Side-chain replacements in a nanobody designed against a bacterial DUF2283 domain-containing protein

The nanobody covers a surface of the bacterial DUF2283 domain-containing protein that is built mainly from beta strands and the loops between them. Acidic side chains are plentiful there, interspersed with aliphatic and aromatic ones. All structures here are computed, and every statement about binding rests on an assessment of those predicted interfaces, not on measurement.

Target sequence: MKFTYDPEADAAYFRLSKTRPQAAVEVREGVILHVTEHDKIVGIEILDAKSRLPIPALMKSPVADGAHSH

Starting nanobody: QVQLVESGGGLVQAGGSLRLSCAASGRYSSNLPFGWYRQAPGKQRELVAAINKRGGTVYGDFVKGRFTISRGNAKNTVYLQMNSLSVEDTAVYYCAALTSRLFDVEELLRLPFQYWGQGTQVTVSS

Structure prediction before any mutation:
Amino acid sequence: MKFTYDPEADAAYFRLSKTRPQAAVEVREGVILHVTEHDKIVGIEILDAKSRLPIPALMKSPVADGAHSH
Amino acid sequence: QVQLVESGGGLVQAGGSLRLSCAASGRYSSNLPFGWYRQAPGKQRELVAAINKRGGTVYGDFVKGRFTISRGNAKNTVYLQMNSLSVEDTAVYYCAALTSRLFDVEELLRLPFQYWGQGTQVTVSS
């Protein structure tokens, strides 16, 4: 599992699988599931992430990718 | 939720040009990947062009350099400049937006878009 944060979009992404998604489905406002053909969840995208998630703590986690700096 | 409104469709002579516009509104409407799709009578809807949040673009094979997708200064507006139109370009043109900002341009060719406009008719006369 990998975590990334895009500060420009204020969007967080939890990558649950290396499998490429076949669709992205917004299941609630600002909550988007990345899914495969068989409804397997391969990622979770959260908008307005600073107000919903402990971003500083997640960025210190061993699963943080650190790829998004500006 | 995102709302999309197309404009700029109409009747044009073969060889002519037309510019379509799409305005997005809603809480998360800025910097979305946008696409233009078209559907002619009796045919499946097909991708014309798409643009990701970084300005990367992809085009359907039939475009052959005739159309250009671009994003407006406000980032919630997208355009389709159509040049060298032929009767085969007659269709309803739809603006579409993808729910996720995290995809590269190559992904835009294969992913279903979730938000759709009502469509604008483009008719090319010979």

Residues are numbered sequentially along each chain, not by an antibody scheme. In the starting model, CDR1 lies against target E29, G30, L47 and D48, and CDR2 reaches target D6. CDR3 follows the target from R20 to E26 and also meets its Y13, H34 and E45. Each mutant is made from and compared with the template, meaning the best design so far. All replacements are in the binder.

The Y28M/Y115D mutant is predicted to bind more weakly than the starting design. In the template, binder Y28 rests against target E29, G30, L47 and D48 and hydrogen-bonds to D48, while binder Y115 hydrogen-bonds to target E26. The mutant cannot be placed on the target with confidence. Losing the ring at position 28 could be costly, as could bringing an aspartate near E26, but the effects cannot be separated.

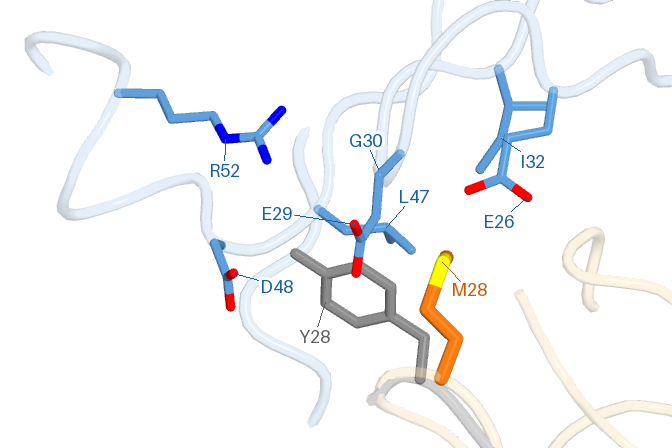
Y28M is laid onto the template's pose near target E29, G30, L47 and D48, with the old side chain in gray, the new one in orange and target residues in blue. Dashes in these pictures mark polar contacts in a single prediction; the text follows the consensus of the predictions, so the two can differ.

R27N, in CDR1, is predicted to impair binding. The arginine lies along target E29 and forms a salt bridge with target D48, whereas the mutant has no reliable modelled position. Asparagine is shorter and neutral, which suggests that reach and positive charge matter beside these acidic loops.

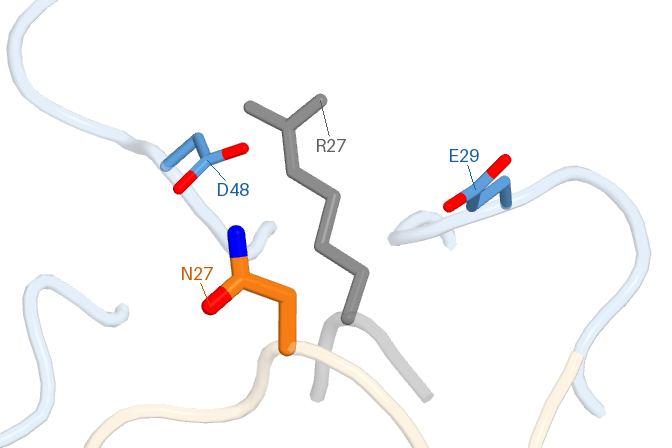
R27N is superimposed on the template's pose beside target E29 and D48.

R101G/F103Y, in CDR3, comes out behind in the prediction. Binder R101 hydrogen-bonds through its backbone to target E45, and binder F103 sits against target P21, A24 and H34. The mutant's placement is too uncertain to assign new contacts. Glycine may loosen the loop, or the added hydroxyl may suit the largely nonpolar patch poorly.

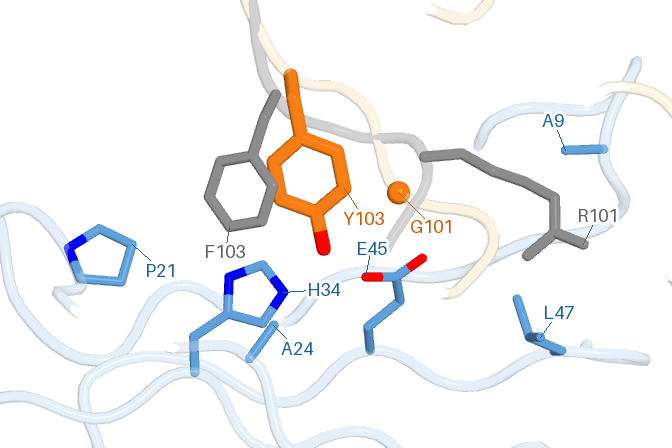
R101G/F103Y is overlaid on the template's pose with target A9, P21, A24, H34, E45 and L47.

K53R, in CDR2, is predicted to bind far more tightly. The lysine's salt bridge with target D6 gives way to packing of the arginine against target A9. Elsewhere, binder L98 meets target A24 and binder R101 hydrogen-bonds to the A9 backbone, while hydrogen bonds from binder T99 to the A24 backbone and from binder S100 to target H34 disappear. The charge is unchanged, and these exchanges do not readily explain so large a gain, although they suggest that the interface settles differently. The K53R mutant becomes the template.

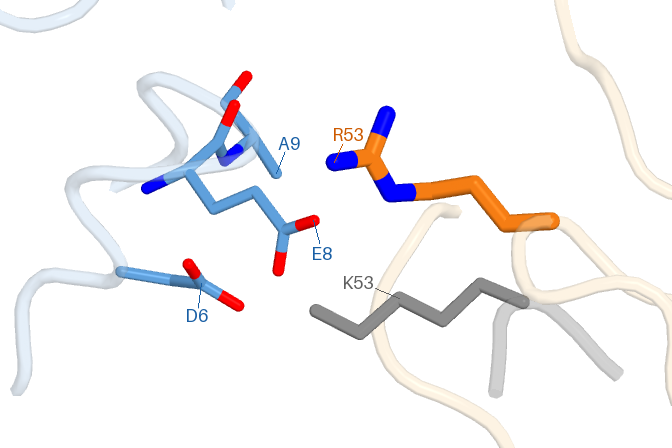
K53R is shown with target D6, E8 and A9.

T99P/R101A yields a better predicted binder. Binder T99 contacts target E26, and proline extends that contact to V25. Alanine at position 101 gives up the arginine's contacts with target A9 and L47 but keeps the backbone hydrogen bond to target E45. Binder N31 now bonds to the A9 backbone, and binder Q1 and Y115 add contacts with E26, while the bond from binder Y28 to target D48 and the contact of binder L98 with target A24 are lost. Proline may stiffen CDR3 in a useful shape, though neither replacement is tested alone. Both are carried forward.

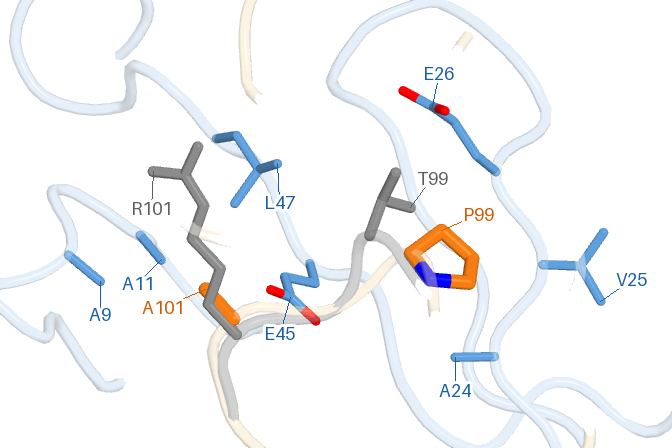
T99P/R101A is shown with target A9, V25, E26, E45 and L47.

With Y28R, the nanobody is predicted to bind more weakly. The arginine stays against target L47 and D48 and forms a salt bridge with D48, but it leaves target E29 and G30, which the tyrosine covers. Binder R27 switches its salt bridge from D48 to E29, and the hydrogen bonds from binder Q1 and N31 disappear. A flat ring probably covers the glycine-containing loop in a way that an extra charge cannot make up for.

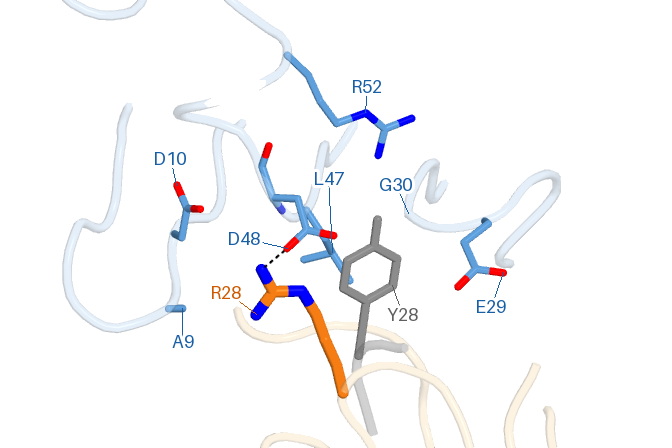
Y28R appears among target E29, G30, L47, D48 and R52.

L32Y, in CDR1, is predicted to improve binding. Leucine only grazes target L47, whereas tyrosine lies against both L47 and target E26 and hydrogen-bonds to E26. The backbone bond from binder Q1 to E26 is lost. The longer side chain appears to fill a gap, offering a ring to the nonpolar leucine and a hydroxyl to the glutamate. L32Y joins K53R/T99P/R101A in the template.

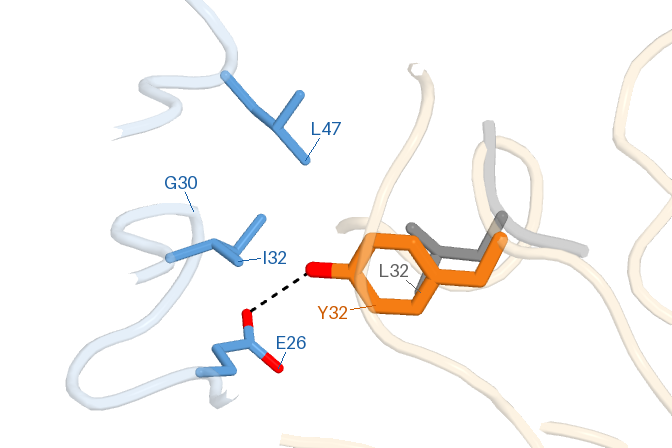
L32Y is shown with target E26, G30, I32 and L47.

S100N comes out far behind in the prediction. The serine, in CDR3, hydrogen-bonds to target E45, and asparagine keeps that bond and adds another to target H34. Binder P99 and L102 also gain contacts, with target I32 and D6 respectively. These contacts do not explain the loss. One possibility is that the larger amide fits against the target's strands only with strain.

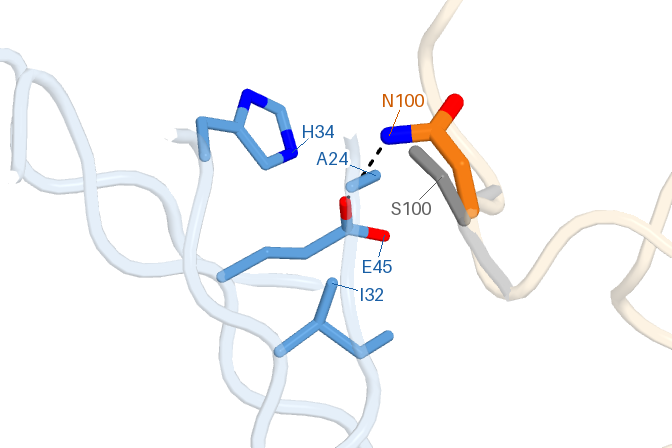
S100N is shown with target A24, I32, H34 and E45.

Q114N leaves predicted binding about the same. Glutamine touches target V25 and hydrogen-bonds to the backbone of target E26. The shorter asparagine bonds to the backbone of target A24 instead, and binder F103 loses contact with A24. Either amide seems able to find a partner along this strand, and the template keeps Q114.

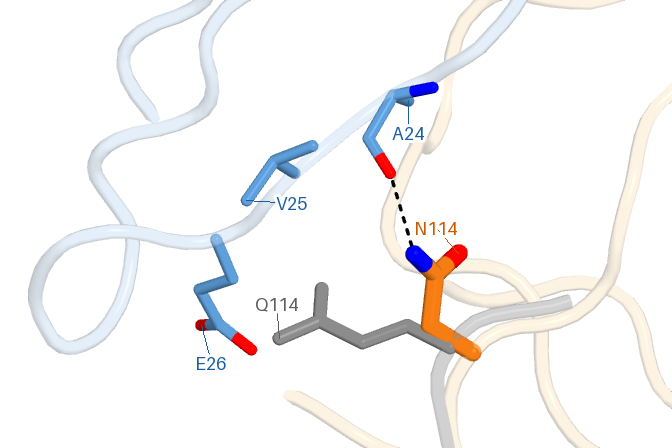
Q114N is drawn alongside target A24, V25 and E26.

The L102H/L111V mutant is a poorer predicted binder. Binder L102 lies against target Y13 and E45, and histidine keeps Y13 but trades E45 for H34. At position 111, contact shifts from target Q22 to A23, and binder P99 also loses target V25. A more polar residue at 102 or a shorter one at 111 could loosen the packing of CDR3, but the share of each is unknown.

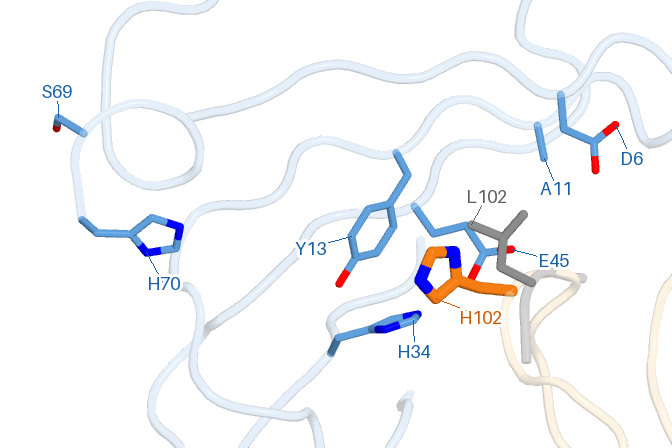
L102H is shown with target D6, A11, Y13, H34 and E45.

R53S comes out about level with the template in the prediction. In the current template's model, binder R53 forms salt bridges with target D6 and E8 as well as touching A9. Serine makes no consistent contact, while binder N31 gains target L47 and binder F103 loses target A24. The arginine's contacts thus appear dispensable in this background, which cautions against crediting them for the earlier effect of K53R. The template retains R53.

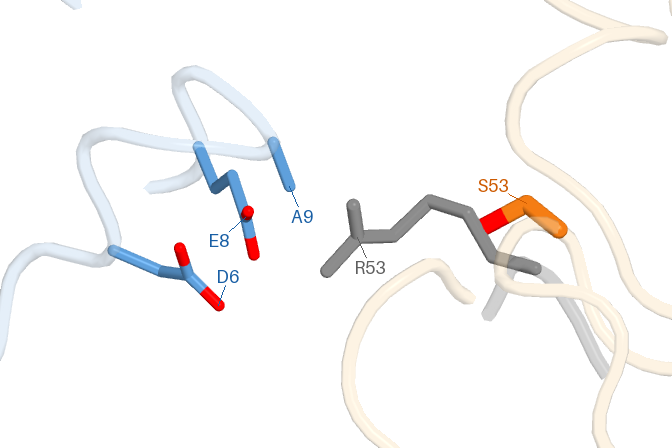
R53S is shown beside target D6, E8 and A9.

F103H is predicted to impair binding. Phenylalanine fits against target P21, A24 and H34, whereas histidine only brushes A24 and H34. No other change in contacts accompanies this replacement, so the likely cause is that a smaller, more polar ring covers the patch less well.

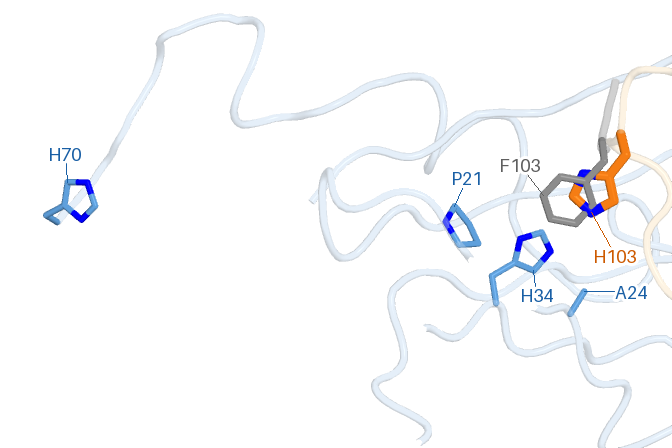
F103H appears with target P21, A24, H34 and H70.

The S100Y mutant is predicted to bind more weakly. Tyrosine gives up the serine's hydrogen bond to target E45 and settles against target A24 and H34. Binder F103 loses its contacts with those residues and with target P21, although binder N31 gains target L47. The new ring appears to displace the phenylalanine from a site that it already fills well.

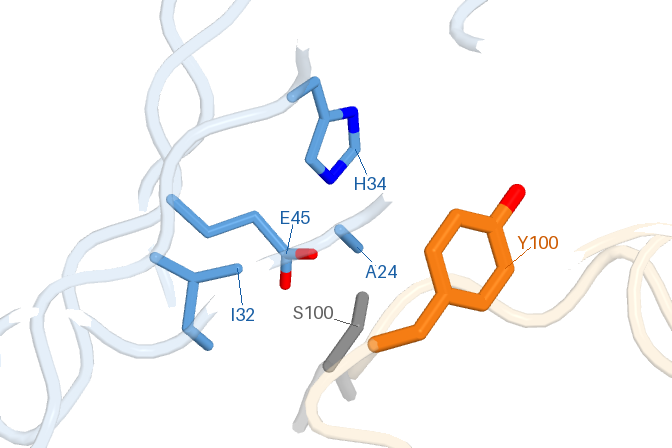
S100Y is drawn with target A24, I32, H34 and E45.

R53Y/F103N comes out behind in the prediction. Tyrosine replaces the arginine's salt bridges to target D6 and E8 with a hydrogen bond to the E8 backbone and packing against E8 and A9. Asparagine at 103 holds none of the phenylalanine's contacts. Binder N31 gains target L47, and binder R27 comes close to the like-charged target R52. Given the results for R53S and F103H, loss of the phenylalanine is the likelier cause, but this mutant does not isolate it.

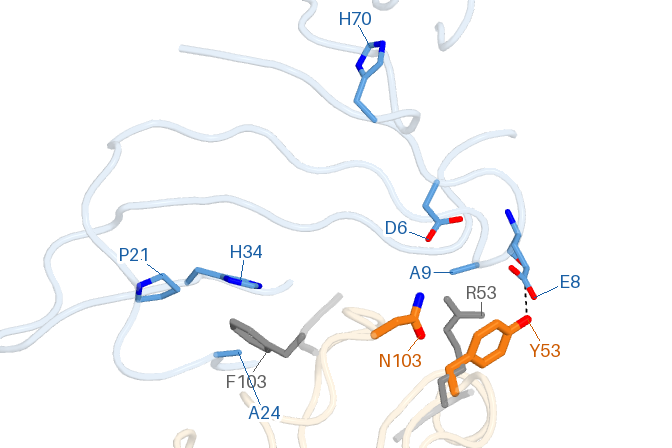
R53Y/F103N is shown with target D6, E8, A9, P21, A24 and H34.

S100P makes a far poorer predicted binder. Proline touches target I32 and L47, and binder P99 also reaches I32, but the serine's hydrogen bond to target E45 is gone. Binder Y32 no longer lies against target E26 and L47, nor binder L102 against E45. Proline has neither a hydroxyl nor a backbone NH and restricts the chain, so it probably both removes a polar anchor and disturbs the neighbouring packing.

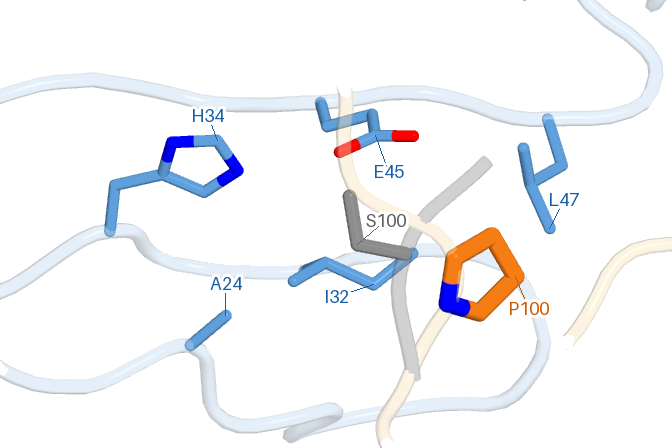
S100P is shown among target A24, I32, H34, E45 and L47.

R54L, in CDR2, makes little difference to predicted binding. The arginine forms a salt bridge with target E8, which leucine scarcely reaches. This ion pair seems to add little, as is common where water competes for both charges. The template keeps R54.

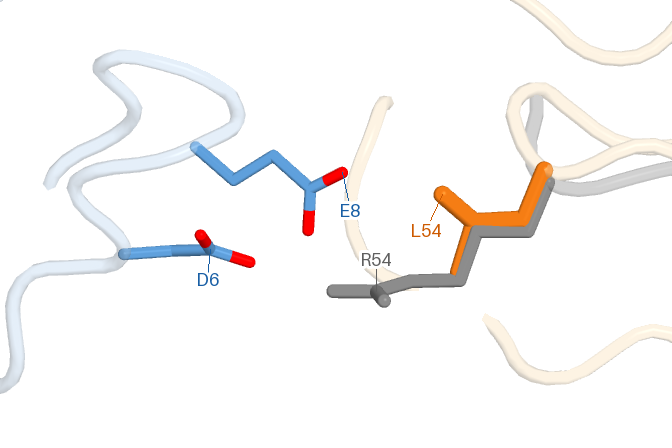
R54L is shown near target D6 and E8.

The R54H mutant is predicted to bind about as tightly as the template. Histidine reduces the salt bridge with target E8 to a glancing contact, and binder Q114 gains packing against target E26. This again suggests that position 54 does not need a positive charge. The replacement is not carried forward.

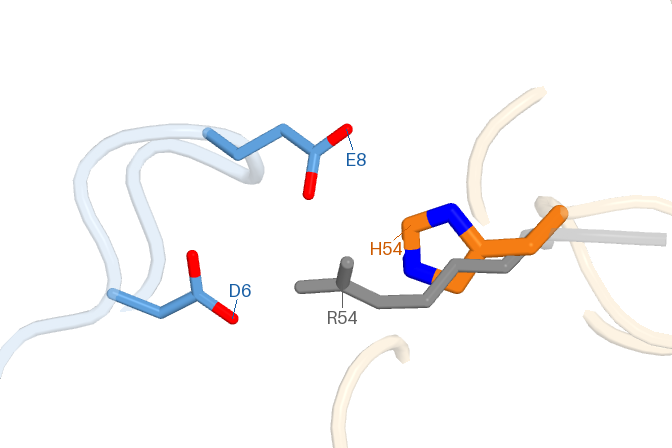
R54H is drawn beside target D6 and E8.

The best design overall is L32Y/K53R/T99P/R101A. It is predicted to bind far more tightly than the starting nanobody, and its interface is modelled with confidence.

Final nanobody: QVQLVESGGGLVQAGGSLRLSCAASGRYSSNYPFGWYRQAPGKQRELVAAINRRGGTVYGDFVKGRFTISRGNAKNTVYLQMNSLSVEDTAVYYCAALPSALFDVEELLRLPFQYWGQGTQVTVSS

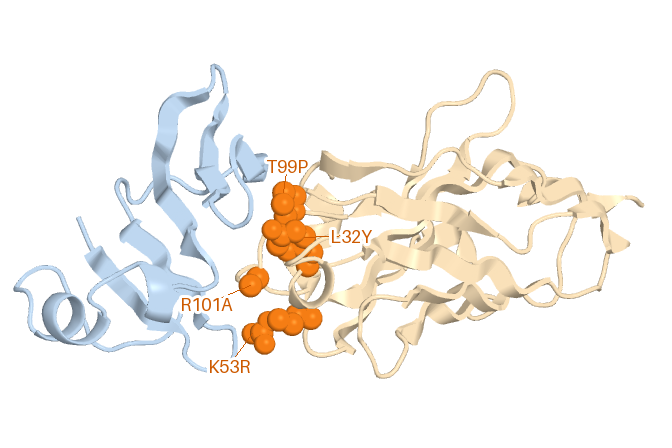
The whole final complex is shown with the target in pale blue, the binder in pale orange and the side chains that differ from the start as orange spheres.

Against this target, the predictions favor a CDR3 that fits closely to the strands. Binder position 100 does best with a small serine bonded to target E45, and position 103 with phenylalanine over target P21, A24 and H34. Proline at 99 with alanine at 101 is favored as a pair, as is keeping the leucines at 102 and 111. In CDR1, the predictions favor arginine at 27 beside target D48, tyrosine at 28 across target E29, G30, L47 and D48, and tyrosine at 32 spanning target E26 and L47. In CDR2, arginine is strongly preferred to lysine at 53 in the starting background, yet the improved design tolerates serine there, or leucine or histidine at 54.

The changes to avoid are asparagine or proline at binder position 100 above all, followed by tyrosine there, a smaller polar residue at 103, asparagine at 27 and loss of the ring at 28. Although the target surface is acidic, an added positive charge or hydrogen bond does not by itself improve predicted binding. The predictions favor well-seated aromatic rings at 28, 32 and 103, together with a small hydrogen-bonding side chain at 100.